A minibinder against an RNA polymerase sigma-70 factor

The starting design was a helical binder of 75 residues, lying against helices of an RNA polymerase sigma-70 factor from Pedobacter hiemivivus. All structures and binding effects described here were computed, and none is an experimental finding.

The target sequence: MGQATDYKQLSDADLVILLREADRLAFTTIYDRYWALLFSHARKMVKDEEEARDVVQEVFIYLWNRIDEITITSTLSAYLYSSVRHKILNVIKRSKLREKYIDSLMAFEETDPDSSEDLIAKELATRIEDAIHQLPKKMRTVFELSRKTNLSHKLISEELEISENTIKKQINRALKMIKTRLATISTFLIPLLHFFYS

The starting binder: PTVEDLKELMLKFLTGPATKQGIREIFNAMDELELTAEEAKEIFIEVVLNNLDKVKPKRILMMQMIINYYEFEQQ

Modelled complex:
């Protein structure tokens, strides 16, 4: 027989004890007690509402899944607020680094079109075209029909009198061969990009 | 966002004007789709190969740089 317990009246400490016993009502009570407060706190630090919501949800998911691994040295409240703050600061740090990289991409785009960088980009495009032309003739035909005409595999199958399964295999092989050649091109590009950015 | 949404964002960047917002949207779509760098590369290659006559060579290089940075972030 369970007696009805008013979980809303329990202290945070009592709720944590129950949570370690996998008590779902204790978790729901903690969630209801803190969600809006933590969300409001997160929104003061991050303007994107969805990001703030995601951070708070992650804190609660981690609490539920890992309560036995968590050491609460002071209060549950202090733990929850600290967890939100820590996750938000990591989001801000990552976003700032990415924005700096985007700025450098825009600076690269603004370089002279007749510069050495533009010649390297044109060489990359030429190597991609060469990779396509090096495909076996039948594979190249299937690949070009699939990609340039938007014909379905069924229509290509009827046109060339080849099974749809064979067409899928040939396209996958073509993509694999082209990807391998592009990986080789990428290997050469890394040193060239270092040269232009240094 | 779907993979088709990401392909459209990539195509816009590869064929049209370069903007910071366009680049942000590409990063955000890769994040939301939870792509590995390898999956992002495969999608990029498909977009380029299907539109080879339309894509600008400098933008192919820039897209490679975007995906390389995305890969760096995942380490």

The binder's helix 2 rested on the target's Ile102, helix 3 reached Phe143, Ile178 and Lys179, and helix 4 lay along Leu105, Phe108 and Ala121. Throughout, positions up to 75 are the binder's, and higher numbers are the target's.

In the first trial, our model suggested that F27G/D31Q/L52Y/R59T did not appreciably affect recognition of the target. Gly27 gave up packing on Ile102, and Gln31 and Thr59 lost salt bridges, while Tyr52 reached beyond Glu129 to Ile128, Ile132, Arg147 and Lys148. Gains and losses may have cancelled, and the starting design stayed.

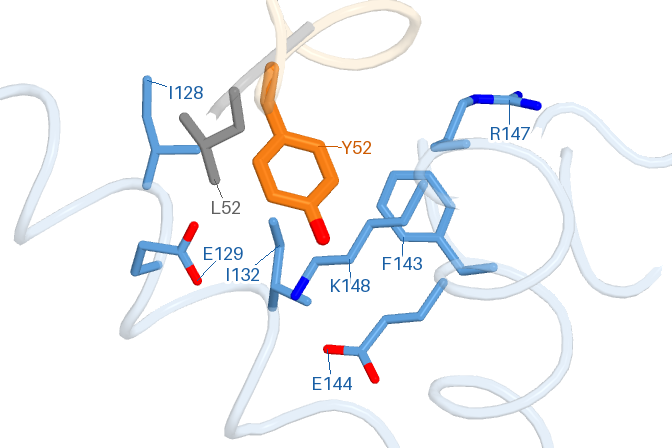
L52Y near Ile128, Glu129 and Arg147, with the old side chain gray, the new one orange and target residues blue. Only one of the repeated predictions is pictured each time, with dashes for its possible hydrogen bonds; the discussion ignores those that don't recur across predictions.

In the E42D/E46D/L61Y variant, the binder's predicted hold was essentially unchanged. The shorter Asp42 still paired with the target's Lys179, which Asp46 only grazed. Tyr61 kept Phe108 and Ala121 but exchanged Leu189 and Leu193 for Ile120. Nothing was carried forward.

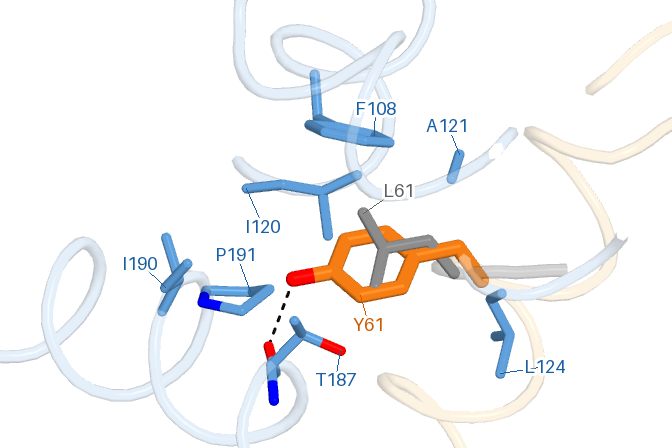
L61Y beside the target's Phe108, Ile120 and Ala121.

The computed outcome of R24E/E42Y/L52M/P57A was no real change in binding. Positions 24 and 42 lost their salt bridges, though Tyr42 packed against Lys179 and the binder's Lys20 picked up Glu99. Met52 added Ala125 and Ile128, while Ala57 retained only Ala121. The starting design remained in place.

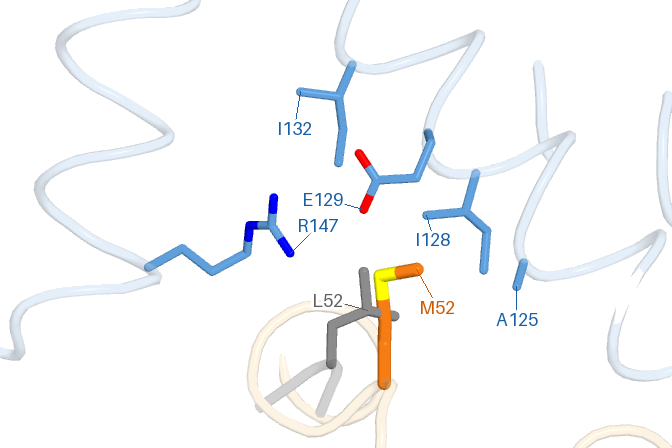
L52M among the target's Ala125, Ile128 and Glu129.

Predicted binding strength for V48L/L49V/L52I was higher than for the starting design. The pose shifted, and Val49 kept Phe143 and Ile178 while trading Ile132 for Ile128 and Leu175. Ile52 moved from the charged Glu129 onto Ala125 and Ile128; Leu48 made only glancing contact. Compact, branched side chains plausibly seated helix 3 better on this hydrophobic surface, although no substitution was tested alone. This became the best design so far.

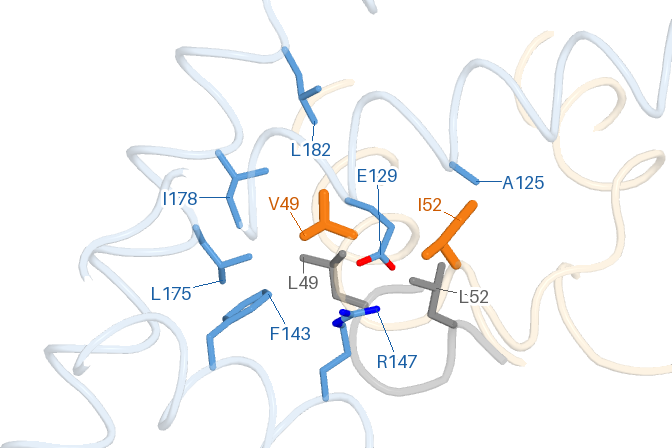
L49V and L52I with the target's Ala125, Phe143, Leu175 and Ile178.

As a result of I23V/E46D/R59G/Y70H, modelled affinity was neither gained nor lost. Val23 held Ile102 but no longer reached Leu105, and Asp46 swapped packing on Leu175 for a salt bridge with Lys179. His70 and Gly59 had no lasting contacts, hinting that the old bridge from Arg59 to Glu109 was dispensable. The substitutions were not kept.

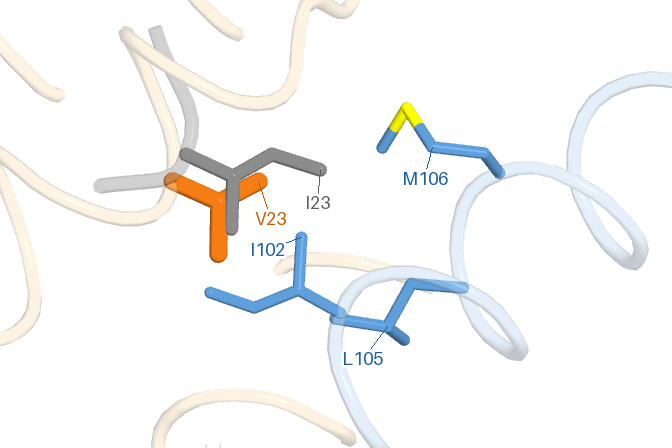
I23V near the target's Ile102, Leu105 and Met106.

Our model suggested that P57I/R59H/M62H hindered recognition, and it was dropped. Ile57 touched Ala121 as proline had, while His59 lost the bridge to Glu109. His62 hydrogen-bonded to the Leu105 backbone but left Phe108. Flexible, nonpolar methionine may have suited that spot better.

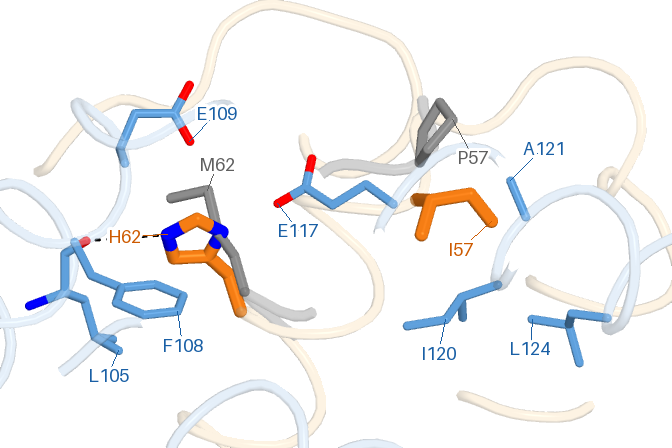
M62H and P57I with the target's Leu105, Phe108, Glu109 and Ala121.

In the K41Y/K58Y/M62Q/F72Q variant, the predicted hold was weaker than in the best design so far. Positions 41 and 72 lacked steady contacts before and after. Lys58 had hydrogen-bonded to Thr111 and the backbone of Phe108 and Glu109; tyrosine kept only packing. Gln62 also traded methionine's packing for a bond to the Leu105 backbone. Either loss could have mattered, and the variant was set aside.

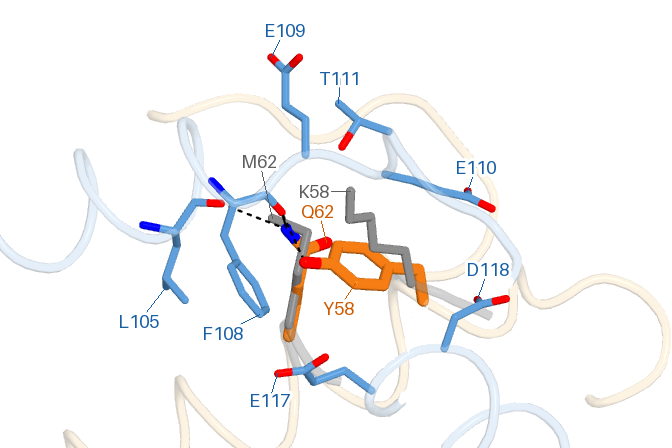
K58Y and M62Q beside the target's Leu105, Phe108, Glu109 and Thr111.

The computed outcome of I23T/I45W/L48V/Y69L was a loss of binding. Thr23 let go of Leu105, Trp45 packed on Leu182, Val48 merely brushed Ile128, and Leu69 kept tyrosine's partners, Arg98 and Tyr101. These modest changes did not clearly explain the result, and none was retained.

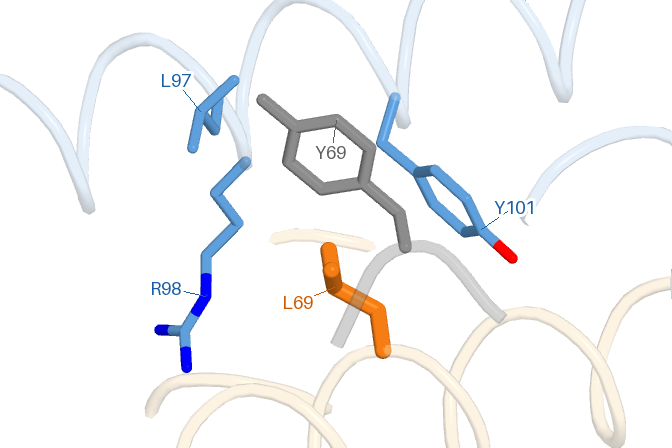
Y69L next to the target's Leu97, Arg98 and Tyr101.

Predicted binding for V49I/N50M/L61I/Y69R was stronger than for the best design so far. Ile49 kept valine's partners and added Leu182. Where asparagine had hardly touched, Met50 packed on Phe143, Ser146 and Arg147, and the binder's Asp53 gained a salt bridge to Lys148. Ile61 lost Leu192, and Arg69 kept only Tyr101. Fuller nonpolar packing by helix 3 seemed the likeliest explanation, and all four substitutions were carried forward.

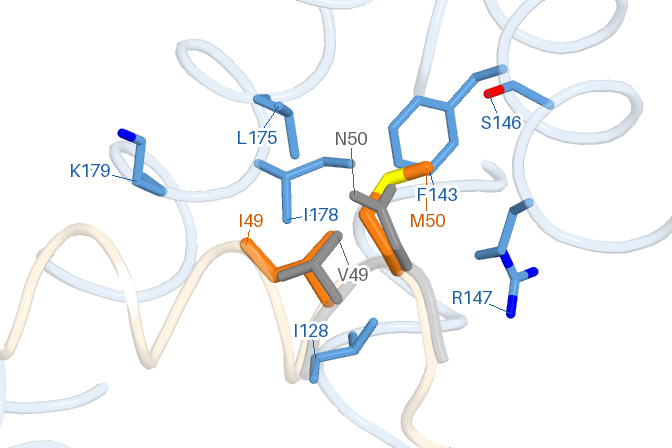
V49I and N50M against the target's Ile128, Phe143, Arg147 and Ile178.

As a result of E25D/E42D/I49L/R69H, modelled affinity was lost. Position 25 stayed off the interface and His69 still met Tyr101, but Asp42 and the binder's Glu46 both lost their bridges to Lys179. Leu49 no longer reached Phe143 or Leu182, suggesting that shape mattered there as well as hydrophobicity. The variant was discarded.

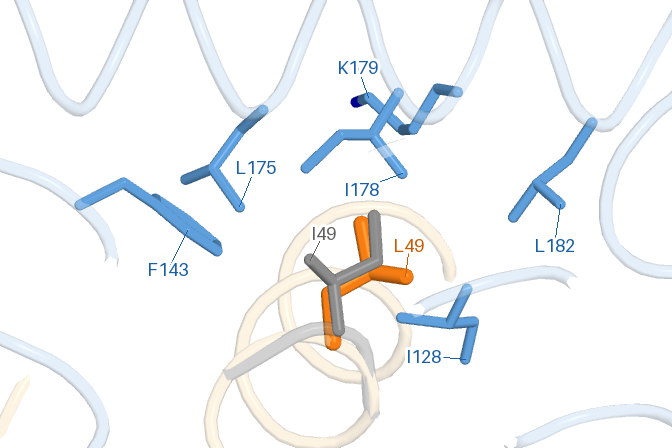
I49L among the target's Ile128, Phe143, Leu175 and Leu182.

Our model suggested that I45E/K58V/I67W impaired recognition, so the best design so far stood. Glu45 paired with Lys179 but surrendered packing on Leu182 and Phe196, and Trp67 lost Phe195. Val58, with no side-chain donor, could not replace lysine's hydrogen bonds. The new salt bridge apparently fell short of covering these losses.

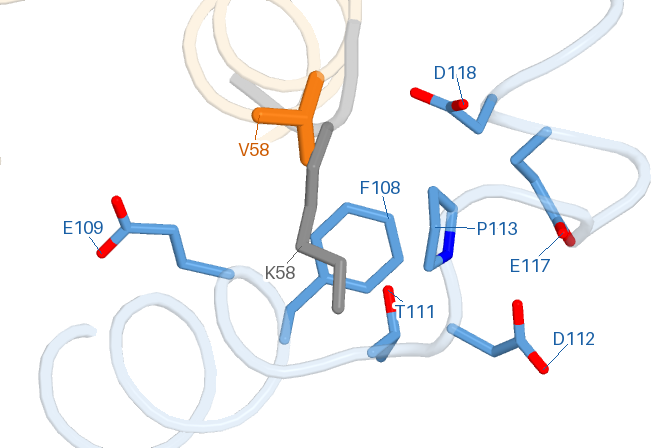
K58V near the target's Phe108, Thr111 and Glu117.

In the F27R/N28S/N68R variant, the predicted hold was about the same. Arg27 abandoned Ile102 and brought a like charge near the target's Arg98, Ser28 lost a faint contact, and Arg68 packed on Phe195 as asparagine had. As in the first trial, Phe27 appeared replaceable, but the variant was not adopted.

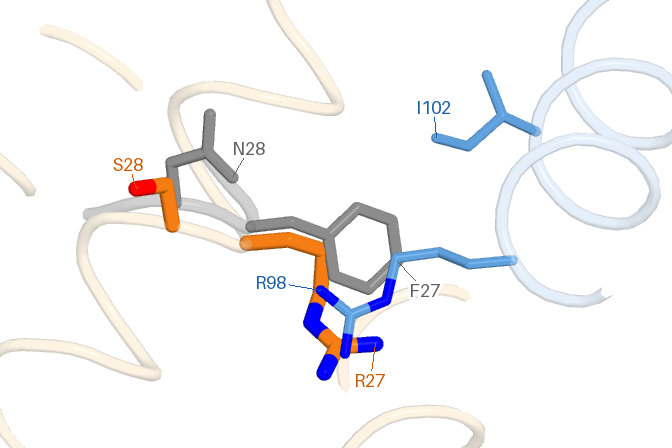
F27R and N28S facing the target's Arg98 and Ile102.

The computed outcome of K20T/I49R/K58L was a large loss of binding. The pose shifted, with Arg49 leaving the hydrophobic patch around Ile128 and Ile178 for Phe195. Thr20 lost the bridge to Asp103, and Leu58 lost lysine's hydrogen bonds. A charge was probably hard to bury at position 49, though the other substitutions may have contributed. None was kept.

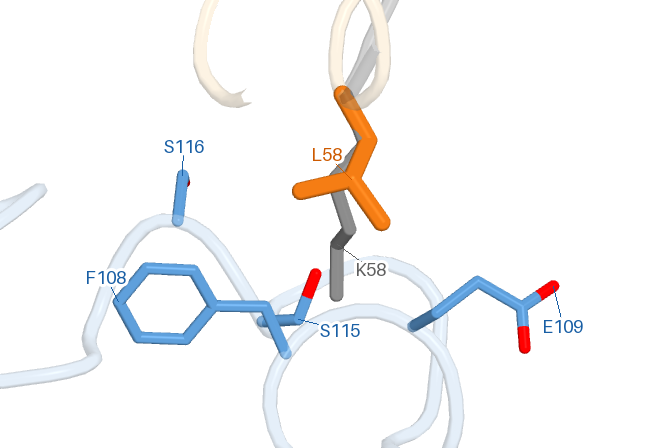
K58L near the target's Phe108 and Glu109, with the old binder laid onto the new pose.

Predicted binding strength for F44Y/D53E/R69M was level with the best design so far, which stayed. Tyr44 lost Phe195 and Phe196, and Glu53 left Lys148 to sit near the like-charged Glu129. Met69 added Leu97 and Arg98 to its contact with Tyr101, perhaps compensating.

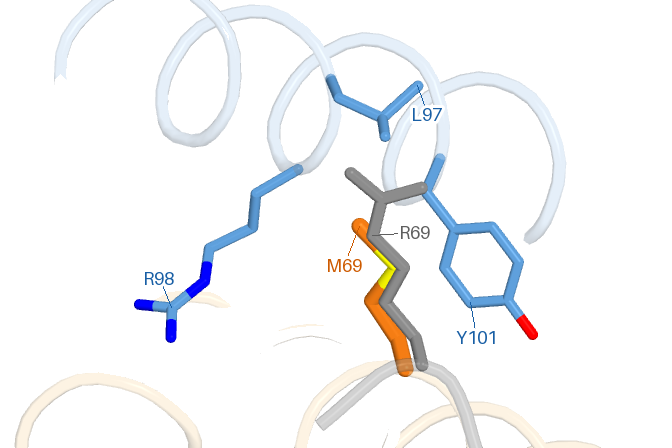
R69M alongside the target's Leu97, Arg98 and Tyr101.

As a result of I49Q/M50N/I52P, modelled affinity fell sharply, and the variant was dropped. Gln49 and Asn50 made no steady contacts, Pro52 left Leu124, Ala125 and Ile128, and the binder shifted. Polar amides probably matched this surface poorly, and proline may also have disturbed helix 3.

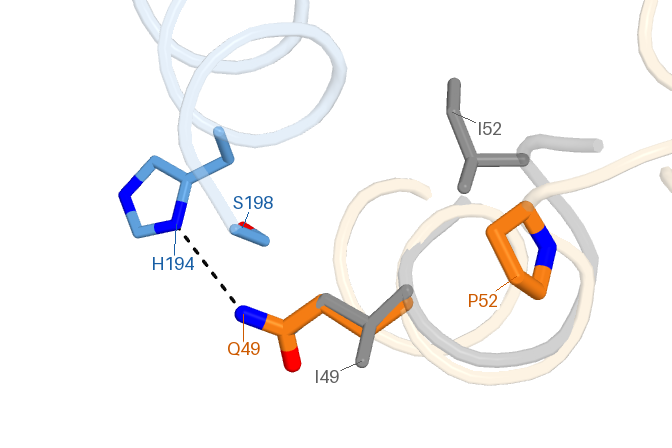
I49Q and I52P with the target's His194 and Ser198, the old binder laid onto the new pose.

Our model suggested that K41R/I49M/M65L weakened recognition, and it was not retained. Arg41 lost lysine's backbone hydrogen bond to Phe195, and Leu65 lost Phe108. Met49 kept Leu175 and Ile178 and touched Lys179, but left Ile128, Phe143 and Leu182, plausibly filling the site less well than isoleucine.

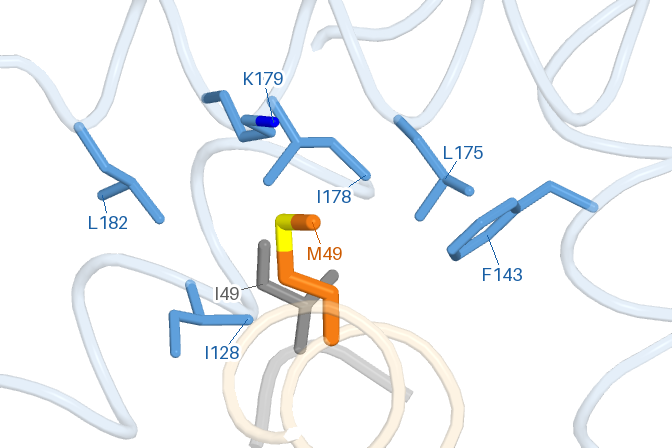
I49M among the target's Ile128, Phe143, Leu175 and Ile178.

The best design overall came from the ninth trial and carried V48L/L49I/N50M/L52I/L61I/Y69R. It was predicted to bind far better than the start, with a confidently modelled interface.

Its sequence: PTVEDLKELMLKFLTGPATKQGIREIFNAMDELELTAEEAKEIFIEVLIMNIDKVKPKRIIMMQMIINRYEFEQQ

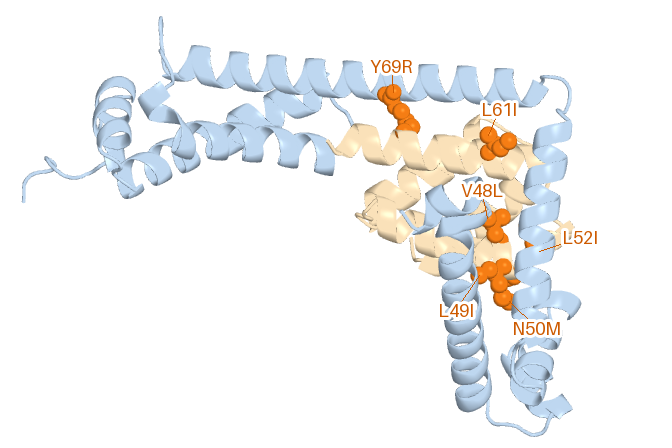
The final complex, with the target pale blue, the binder pale orange and side chains that differ from the start as orange spheres.

Since substitutions always came in groups, what this target wants has to be inferred from patterns. The predictions favored a nonpolar face on the binder's helix 3: branched Ile49 among the target's Ile128, Phe143, Leu175, Ile178 and Leu182, with Met50 on Phe143, Ile52 on Ala125 and Ile128, and Ile45 on Leu182 and Phe196. On helix 4, they favored Lys58 for hydrogen bonds to Phe108 and Thr111, and Met62 and Met65 for packing on Leu105 and Phe108. The salt bridges from Arg24, Asp31 and Arg59, and the ring of Phe27, looked more negotiable. The predictions argued against polar or charged residues at 49 and 62, replacing Lys58 with a hydrophobic side chain, and proline at 52.